User: A lone tryptophan sits among the arginines and leucines of this site on the target, a DUF5615 domain-containing protein.

The target sequence is MRFLADENFPGAAVAALSAAGCDVVWIGTAAPGTSDFEVLARAARERRVLLTFDKDFGELAKASALPATSGVVLLRLPMPTPENIGLLAQLILGRDDWAGHFSVIEPGRVRMRPL

The starting 79-residue minibinder is NLPNGDIEEHIIPVIAKGGKPVVVYIPAKDGKLPTLEEIIKALEEKVRNDKHVPALFESPEEAERYLEEAIAALRKAFQ

Co-folded model of the target and the binder:
């Protein structure tokens, strides 16, 4: 799976996803200070699923015309502690159909809408 | 899965001996919680059809031991 993690995404979770064989670009290392609009343009261009905890960024992405080859996962969860990084990674690795959806992960529930 | 093409599913983390969580997604049905049987079926499917890279388990034997322990723990929790 191909992901783009926004600047505020936990770096330890990026590392766990990469170790699991995902192709992950993390804005925090690749392009710090990149605007939300440019991050979305990159996700669309590179066919990546955006990972974010930021609800406002999620709403901007929802309003954007993202192609079905990209997608969004909005994590409406508390920022993970070090003990919970493995669980966060397994939530994302737990399915392979994130592309083509705007998805919201909440405690115990996922909701997904086609782009 | 909803009539308008939306997806809504329960997220069930299952942790067995040896520590790594396995997460299963189960379709939500009219606000009902998943049954034990639904959880076991989803877990068996996920573990026996392991498509992770790297694989969740080093061998089919390790995977079956995980399932046995995880199912026993689930049955105890649903008592």
């Amino acid at each position: 799976m191909r992901f783009l993690a926004d600047e505020n995404f936990p770096g330890a979770a990026v590392a766990a996803l990469s170790a699991a064989g995902c192709d992950v670009v993390w804005i925090g290392t690749a392009a710090p200070g990149t605007s939300d609009f440019e991050v979305l343009a990159r996700a669309a261009r590179e066919r990546r699923v955006l990972l974010t905890f930021d609800k406002d960024f999620g709403e901007l992405a929802k309003a954007s015309a993202l192609p079905a080859t990209s997608g969004v996962v909005l994590l409406r969860l508390p920022m993970p502690t070090p003990e919970n990084i493995g669980l966060l990674a397994q939530l994302i690795l737990g399915r392979d159909d994130w592309a083509g959806h705007f998805s919201v992960i909440e405690p115990g529930r996922v909701r997904m809408r086609p782009l | 899965n909803l009539p308008n093409g939306d997806i809504e599913e329960h997220i069930i983390p299952v942790i067995a001996k040896g520590g790594k969580p396995v997460v299963v997604y189960i379709p939500a049905k009219d606000g009902k919680l998943p049954t034990l049987e639904e959880i076991i079926k989803a877990l068996e499917e996920k573990v026996r059809n392991d498509k992770h890279v790297p694989a969740l388990f080093e061998s089919p034997e390790e995977a079956e031991r995980y399932l046995e322990e995880a199912i026993a723990a689930l049955r105890k929790a649903f008592q």

How do they meet?

Advisor: One binder strand pairs with the target's backbone around G108 and V110, while another lies against the helix bearing target L91, near that tryptophan, W98. All structures and outcomes here are computed, so experiments might show something different. Mutations are always in the binder, and each design is compared with its parent, the best so far.

User: I11 and V23 both touch target L91, H52 touches target L93, and P21 grazes that helix. Does I11F with P21Q, V23L and H52Q undermine the parent?

Advisor: Yes, predicted binding weakens. F11 keeps its backbone bond but trades target V110 for I105 and E106. Q21 hydrogen-bonds to target Q90, while Q52 loses contact. The lost packing may outweigh the gains.

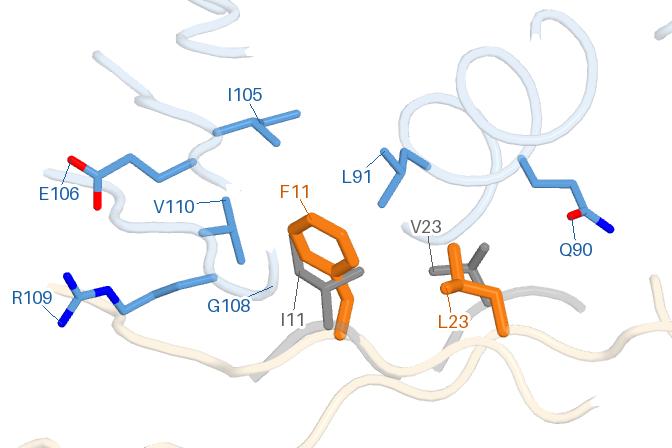
I11F and V23L are shown with old side chains gray, new ones orange, and target residues including Q90, L91 and V110 blue. Dashes in these pictures mark polar contacts in a single prediction; the text counts only contacts that most of the models share.

User: Y25 hydrogen-bonds to the target's L91 backbone and rests on its G94, R95 and V110, while H10 grazes target G108. True or false: H10Q, V23S and Y25M weaken binding.

Advisor: True, it is predicted to be far weaker, with no reliable pose. Losing the ring and the neighboring valine plausibly strips away nonpolar packing.

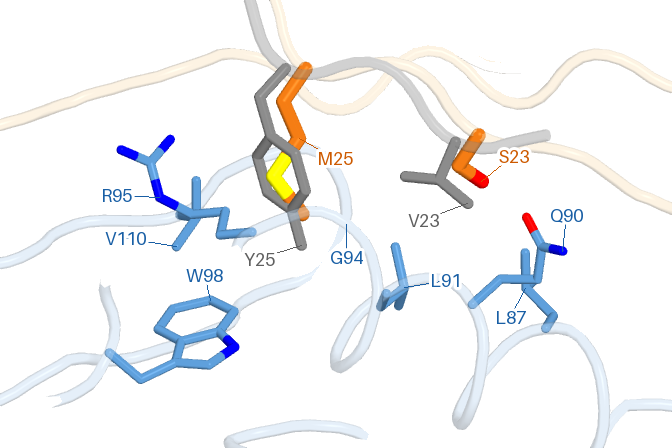
Y25M and V23S appear near target Q90, L91 and R95.

User: E9 forms a salt bridge with target R95, and L56 skims target Q90. With E9D, I11Q and L56S, is binding tighter or looser?

Advisor: Much looser in the prediction, and the placement is uncertain. Polar glutamine may suit isoleucine's greasy seat poorly, though its effect isn't isolated.

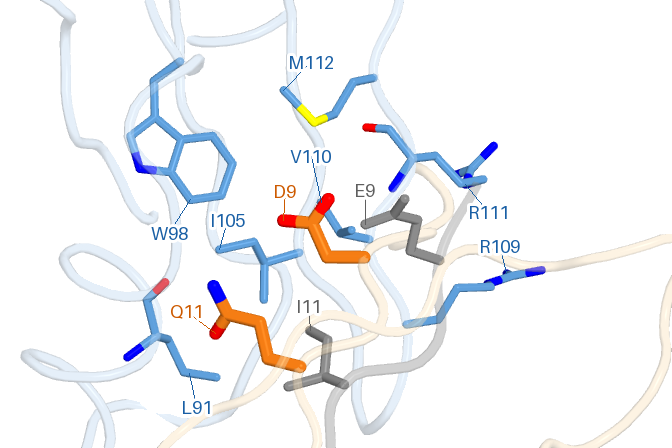
I11Q and E9D are laid onto the parent's pose beside target L91, R109 and V110.

User: I7 touches target M112, E8 pairs with target R109, and K46 bonds to the target's G94 backbone. Briefly: I7L, E8R, K46R and binding?

Advisor: They severely impair modelled binding, leaving no dependable pose. E8R may bring repulsion from the target's arginines.

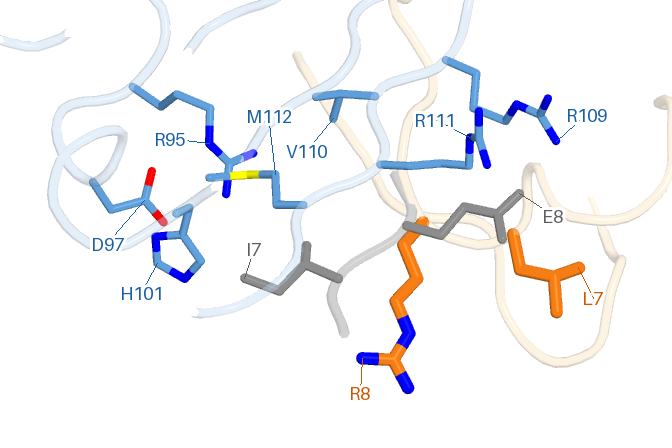
I7L and E8R are overlaid on the parent's pose near target R109, R111 and M112.

User: N4 and A28 have no stable target contact, unlike the salt-bridged E9. Are N4D, E9A, A28D and L56Y harmful or helpful?

Advisor: Helpful, by prediction, and this becomes the parent. The binder shifts, and D4 forms a salt bridge with target K62. A9 gives up its bridge but keeps the backbone bond to target V110. The new charge pair may anchor the binder's N-terminal loop, though four mutations share the result.

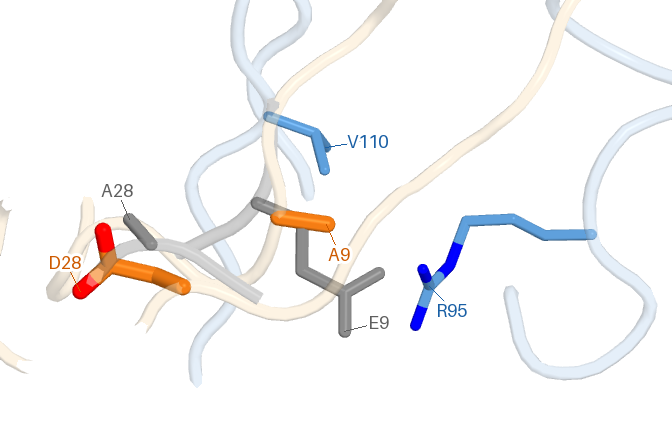
E9A and A28D appear with target R95 and V110.

User: Now E8 pairs with target R95, P21 rests on target G86 and L87, and Y56 brushes target Q90. Do E8Q, P21L, Y25V and Y56K undermine this parent?

Advisor: Yes, badly, according to the prediction, and no clear pose emerges. Removing both E8's charge and Y25's ring probably loosens the hold around target R95.

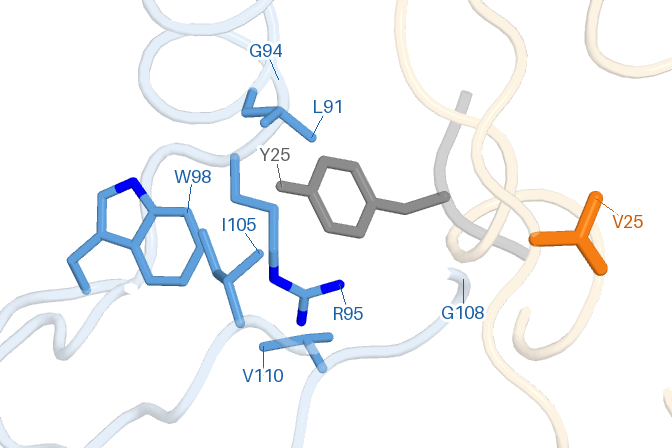
Y25V is laid onto the parent's pose near target L91, G94 and R95.

User: Loop residues L33 and A55 and helix residue A63 make no lasting target contact. True or false: L33E, A55P and A63R weaken binding.

Advisor: False, predicted binding strengthens, and all three carry forward into the new parent. None engages the target, so their contacts don't explain the gain. Proline might stiffen its loop.

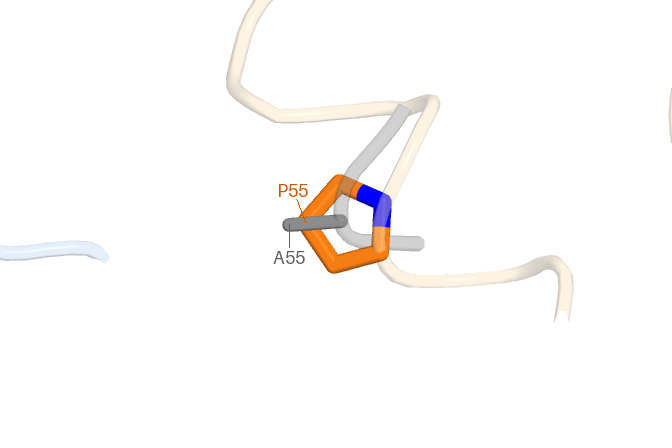
A55P is shown with no target residue close enough to draw.

User: N1 grazes target E59, while I11 and Y25 both touch target L91 and V110. Do N1Q, I11V and Y25F tighten or loosen binding?

Advisor: They are expected to loosen it. The shorter V11 no longer reaches target L91, and F25 keeps its packing but lacks the hydroxyl that bonds to that residue's backbone. Either loss could matter.

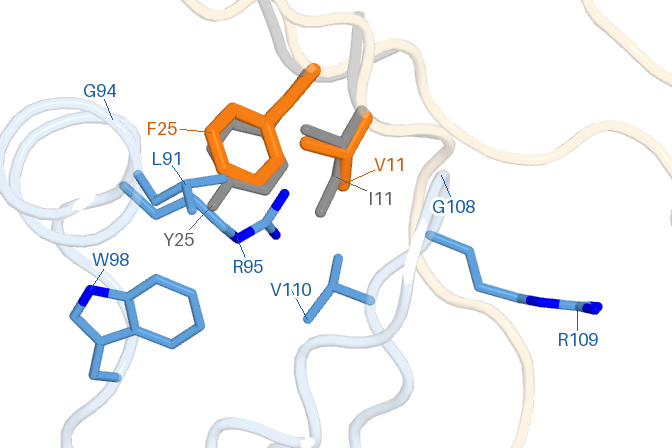
I11V and Y25F appear beside target L91, R95 and V110.

User: In this parent, D4 bridges to target K62 and R76, and Y56 hydrogen-bonds to target Q90. Briefly: D4N, H10Y, D28A, Y56L and binding?

Advisor: Computed binding falls sharply. N4 and L56 disengage, and the N-terminal loop rearranges, pulling L2 off target K62. Neutral asparagine cannot replace the salt bridges, which probably contributes.

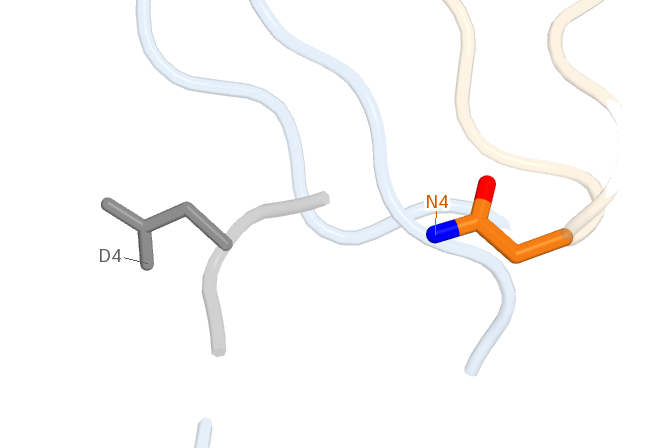
D4N is shown with the parent laid onto the new pose and no target residue nearby.

User: D28 and E33 lack steady target partners. Is E33P, combined with D4N, D28A and Y56L, harmful or helpful?

Advisor: Very harmful, the prediction suggests. The salt bridges at position 4 and the hydrogen bond at 56 vanish again. H10 is intact here, which points toward the three shared reversions.

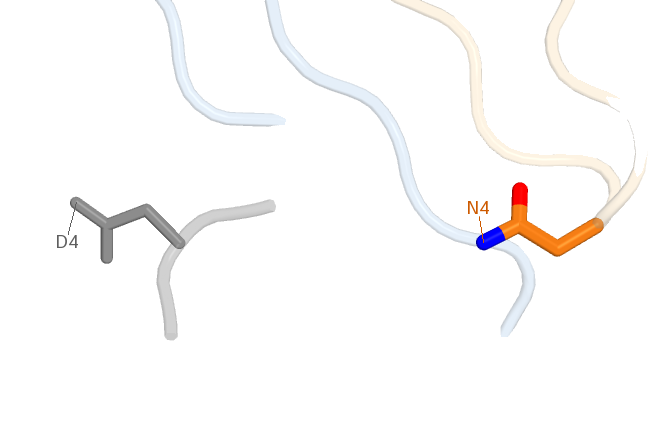
D4N appears with the parent superimposed on the new pose, without target residues in range.

User: E8 and A9 bond to the target's V110 backbone, and P21 lies on the target helix. Do D4N, E8M, A9G and P21S undermine the parent?

Advisor: Yes, modelled binding drops. The pose shifts, N4 detaches, and M8 lies against target R111 with no bridge to target R95. G9 retains its backbone bond. Losing two acids against a basic surface is a likely cause.

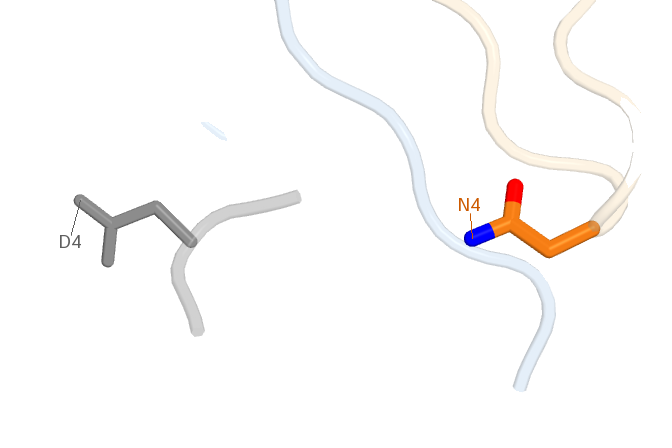
D4N is drawn with the parent overlaid on the new pose and no target residue close by.

User: I7 now lies against target R109 and R111, and H52 still touches target L93. True or false: I7L, H10I, Y25W and H52R weaken binding.

Advisor: True, and greatly, as predicted here, with no trustworthy pose. Tryptophan is aromatic but may be too bulky for tyrosine's place, and it lacks the hydroxyl.

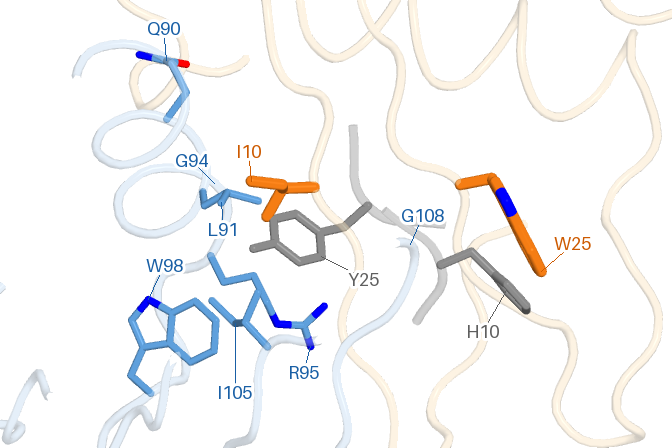
Y25W and H10I are laid onto the parent's pose near target L91, W98 and G108.

User: L2 holds target K62 through packing and a backbone bond. With L2Q, I7V, Y25L and Y56N, is binding tighter or looser?

Advisor: Far looser, by prediction. Q2 adds a hydrogen bond to target R113, but L25 loses target L91 and V110, N56 leaves target Q90, and E8's salt bridge breaks. The smaller replacements apparently cannot match the tyrosines' reach.

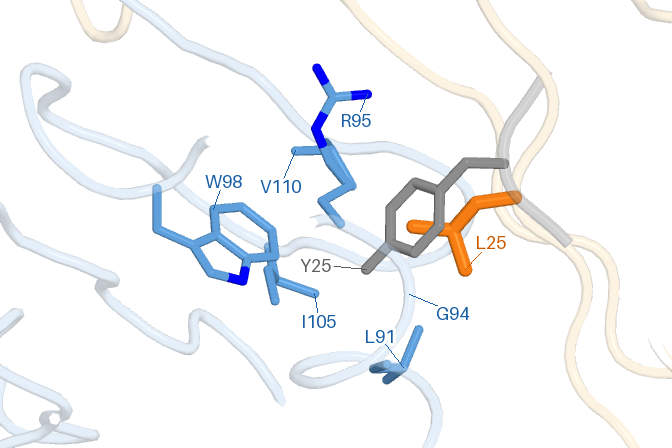
Y25L appears among target L91, G94, R95 and V110.

User: I11 and Y25 share target L91, near H52's contact with target L93. Briefly: I11V, Y25D, H52Y and binding?

Advisor: They strongly impair predicted binding. The pose shifts, V11 loses target L91, and Y52 only skims the helix. D25 gains a salt bridge to target R95, seemingly a poor exchange for the ring's packing and hydrogen bond.

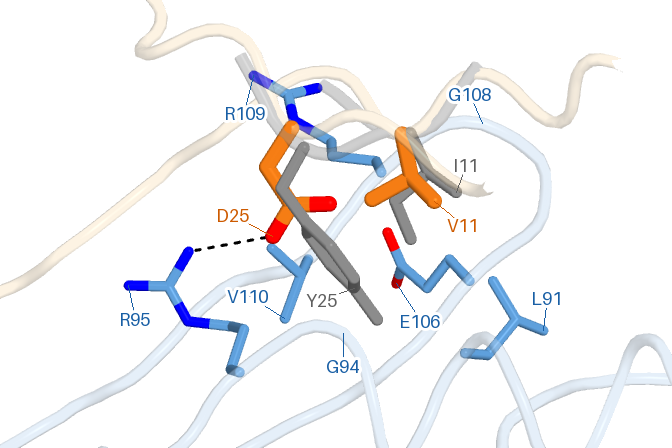
I11V and Y25D are shown by target L91, R95 and V110.

User: N1 and H10 only brush the target, whereas Y25 and Y56 hydrogen-bond to it. Are N1E, H10N, Y25R and Y56F harmful or helpful?

Advisor: Very harmful in the model, which leaves the pose unresolved. Both hydroxyls disappear, and R25 may be repelled by target R95.

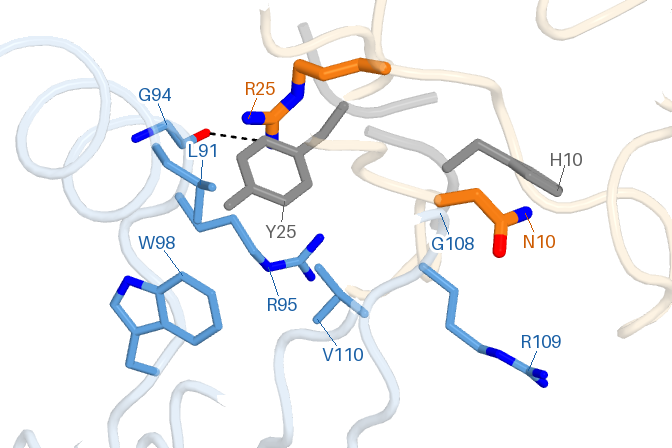
Y25R and H10N appear with target L91, R95 and R109.

User: P3's backbone bonds to target R113, H10 grazes target G108 and R109, and P21 and Y56 touch the target helix. Do P3V, H10R, P21A and Y56R undermine the parent?

Advisor: Yes, expected binding is much weaker, with no convincing placement. Losing two prolines may add flexibility, and extra arginines may suit this basic site poorly.

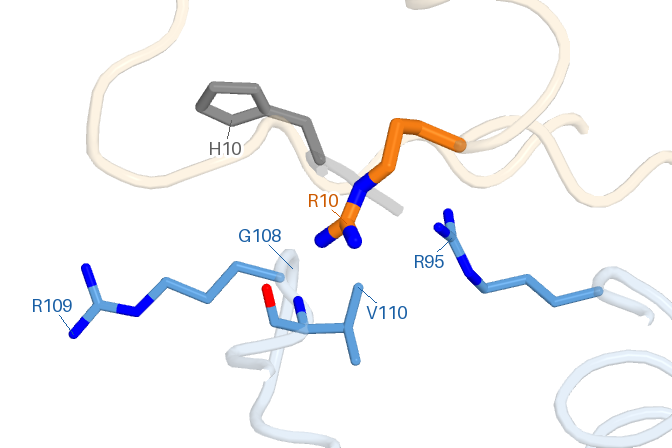
H10R is laid onto the parent's pose beside target G108 and R109.

User: L2 and D4 both hold target K62, while A16 has no steady partner. True or false: L2N, D4N, A16L and Y56L weaken binding.

Advisor: True, computed binding weakens. N2 and N4 release target K62, and L56 merely brushes target Q90, which may explain it. The drop is smaller than in the designs that also carry D28A, though no contact at position 28 accounts for that.

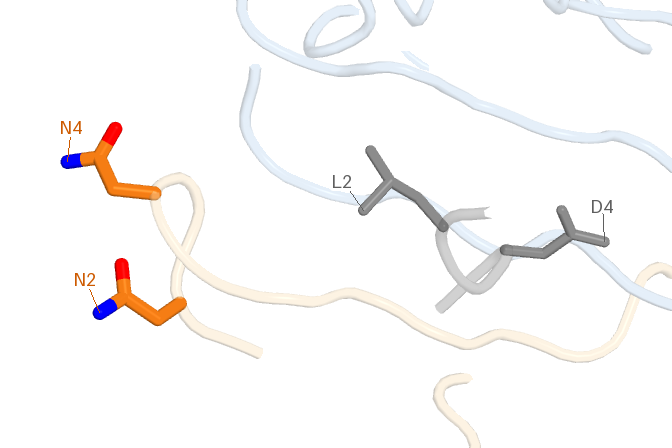
D4N and L2N are shown with the parent laid onto the new pose and no target residue in range.

User: Which design comes out best, and what does this target want?

Advisor: The best predicted binder carries N4D, E9A, A28D, L33E, A55P, Y56 in place of leucine, and A63R: NLPDGDIEAHIIPVIAKGGKPVVVYIPDKDGKEPTLEEIIKALEEKVRNDKHVPPYFESPEERERYLEEAIAALRKAFQ

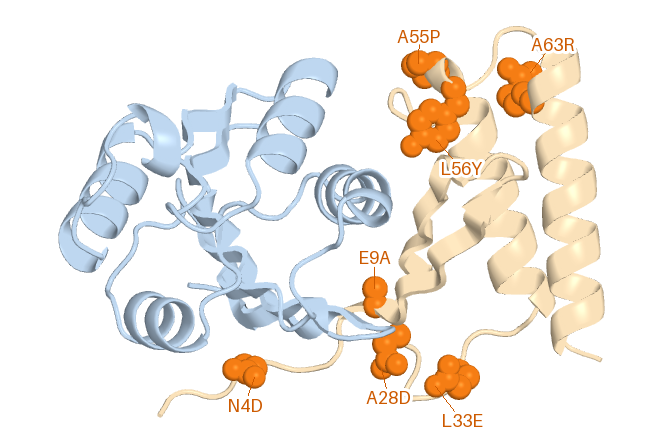
The final complex shows the target pale blue, the binder pale orange, and side chains changed from the start as orange spheres.

The predictions favor a binder whose backbone pairs with target G108, V110 and M112, with acidic side chains alongside. Binder D4 reaches target K62 and R76, despite the target's nearby E59 and E106, and binder E8 meets target R95. Position 9 bonds through its backbone and can be alanine.

They also favor isoleucine at 11 and tyrosine at 25, both spanning target L91 and V110, with the tyrosine adding a hydrogen bond. Binder P21, V23 and H52 cover the target helix, and Y56 offers a ring and a hydroxyl to target Q90.

Designs that replace I11 or Y25, neutralize D4 or E8, or add positive charge at the interface all fare worse in the predictions. Because the mutations come in groups, each single-position preference remains an inference.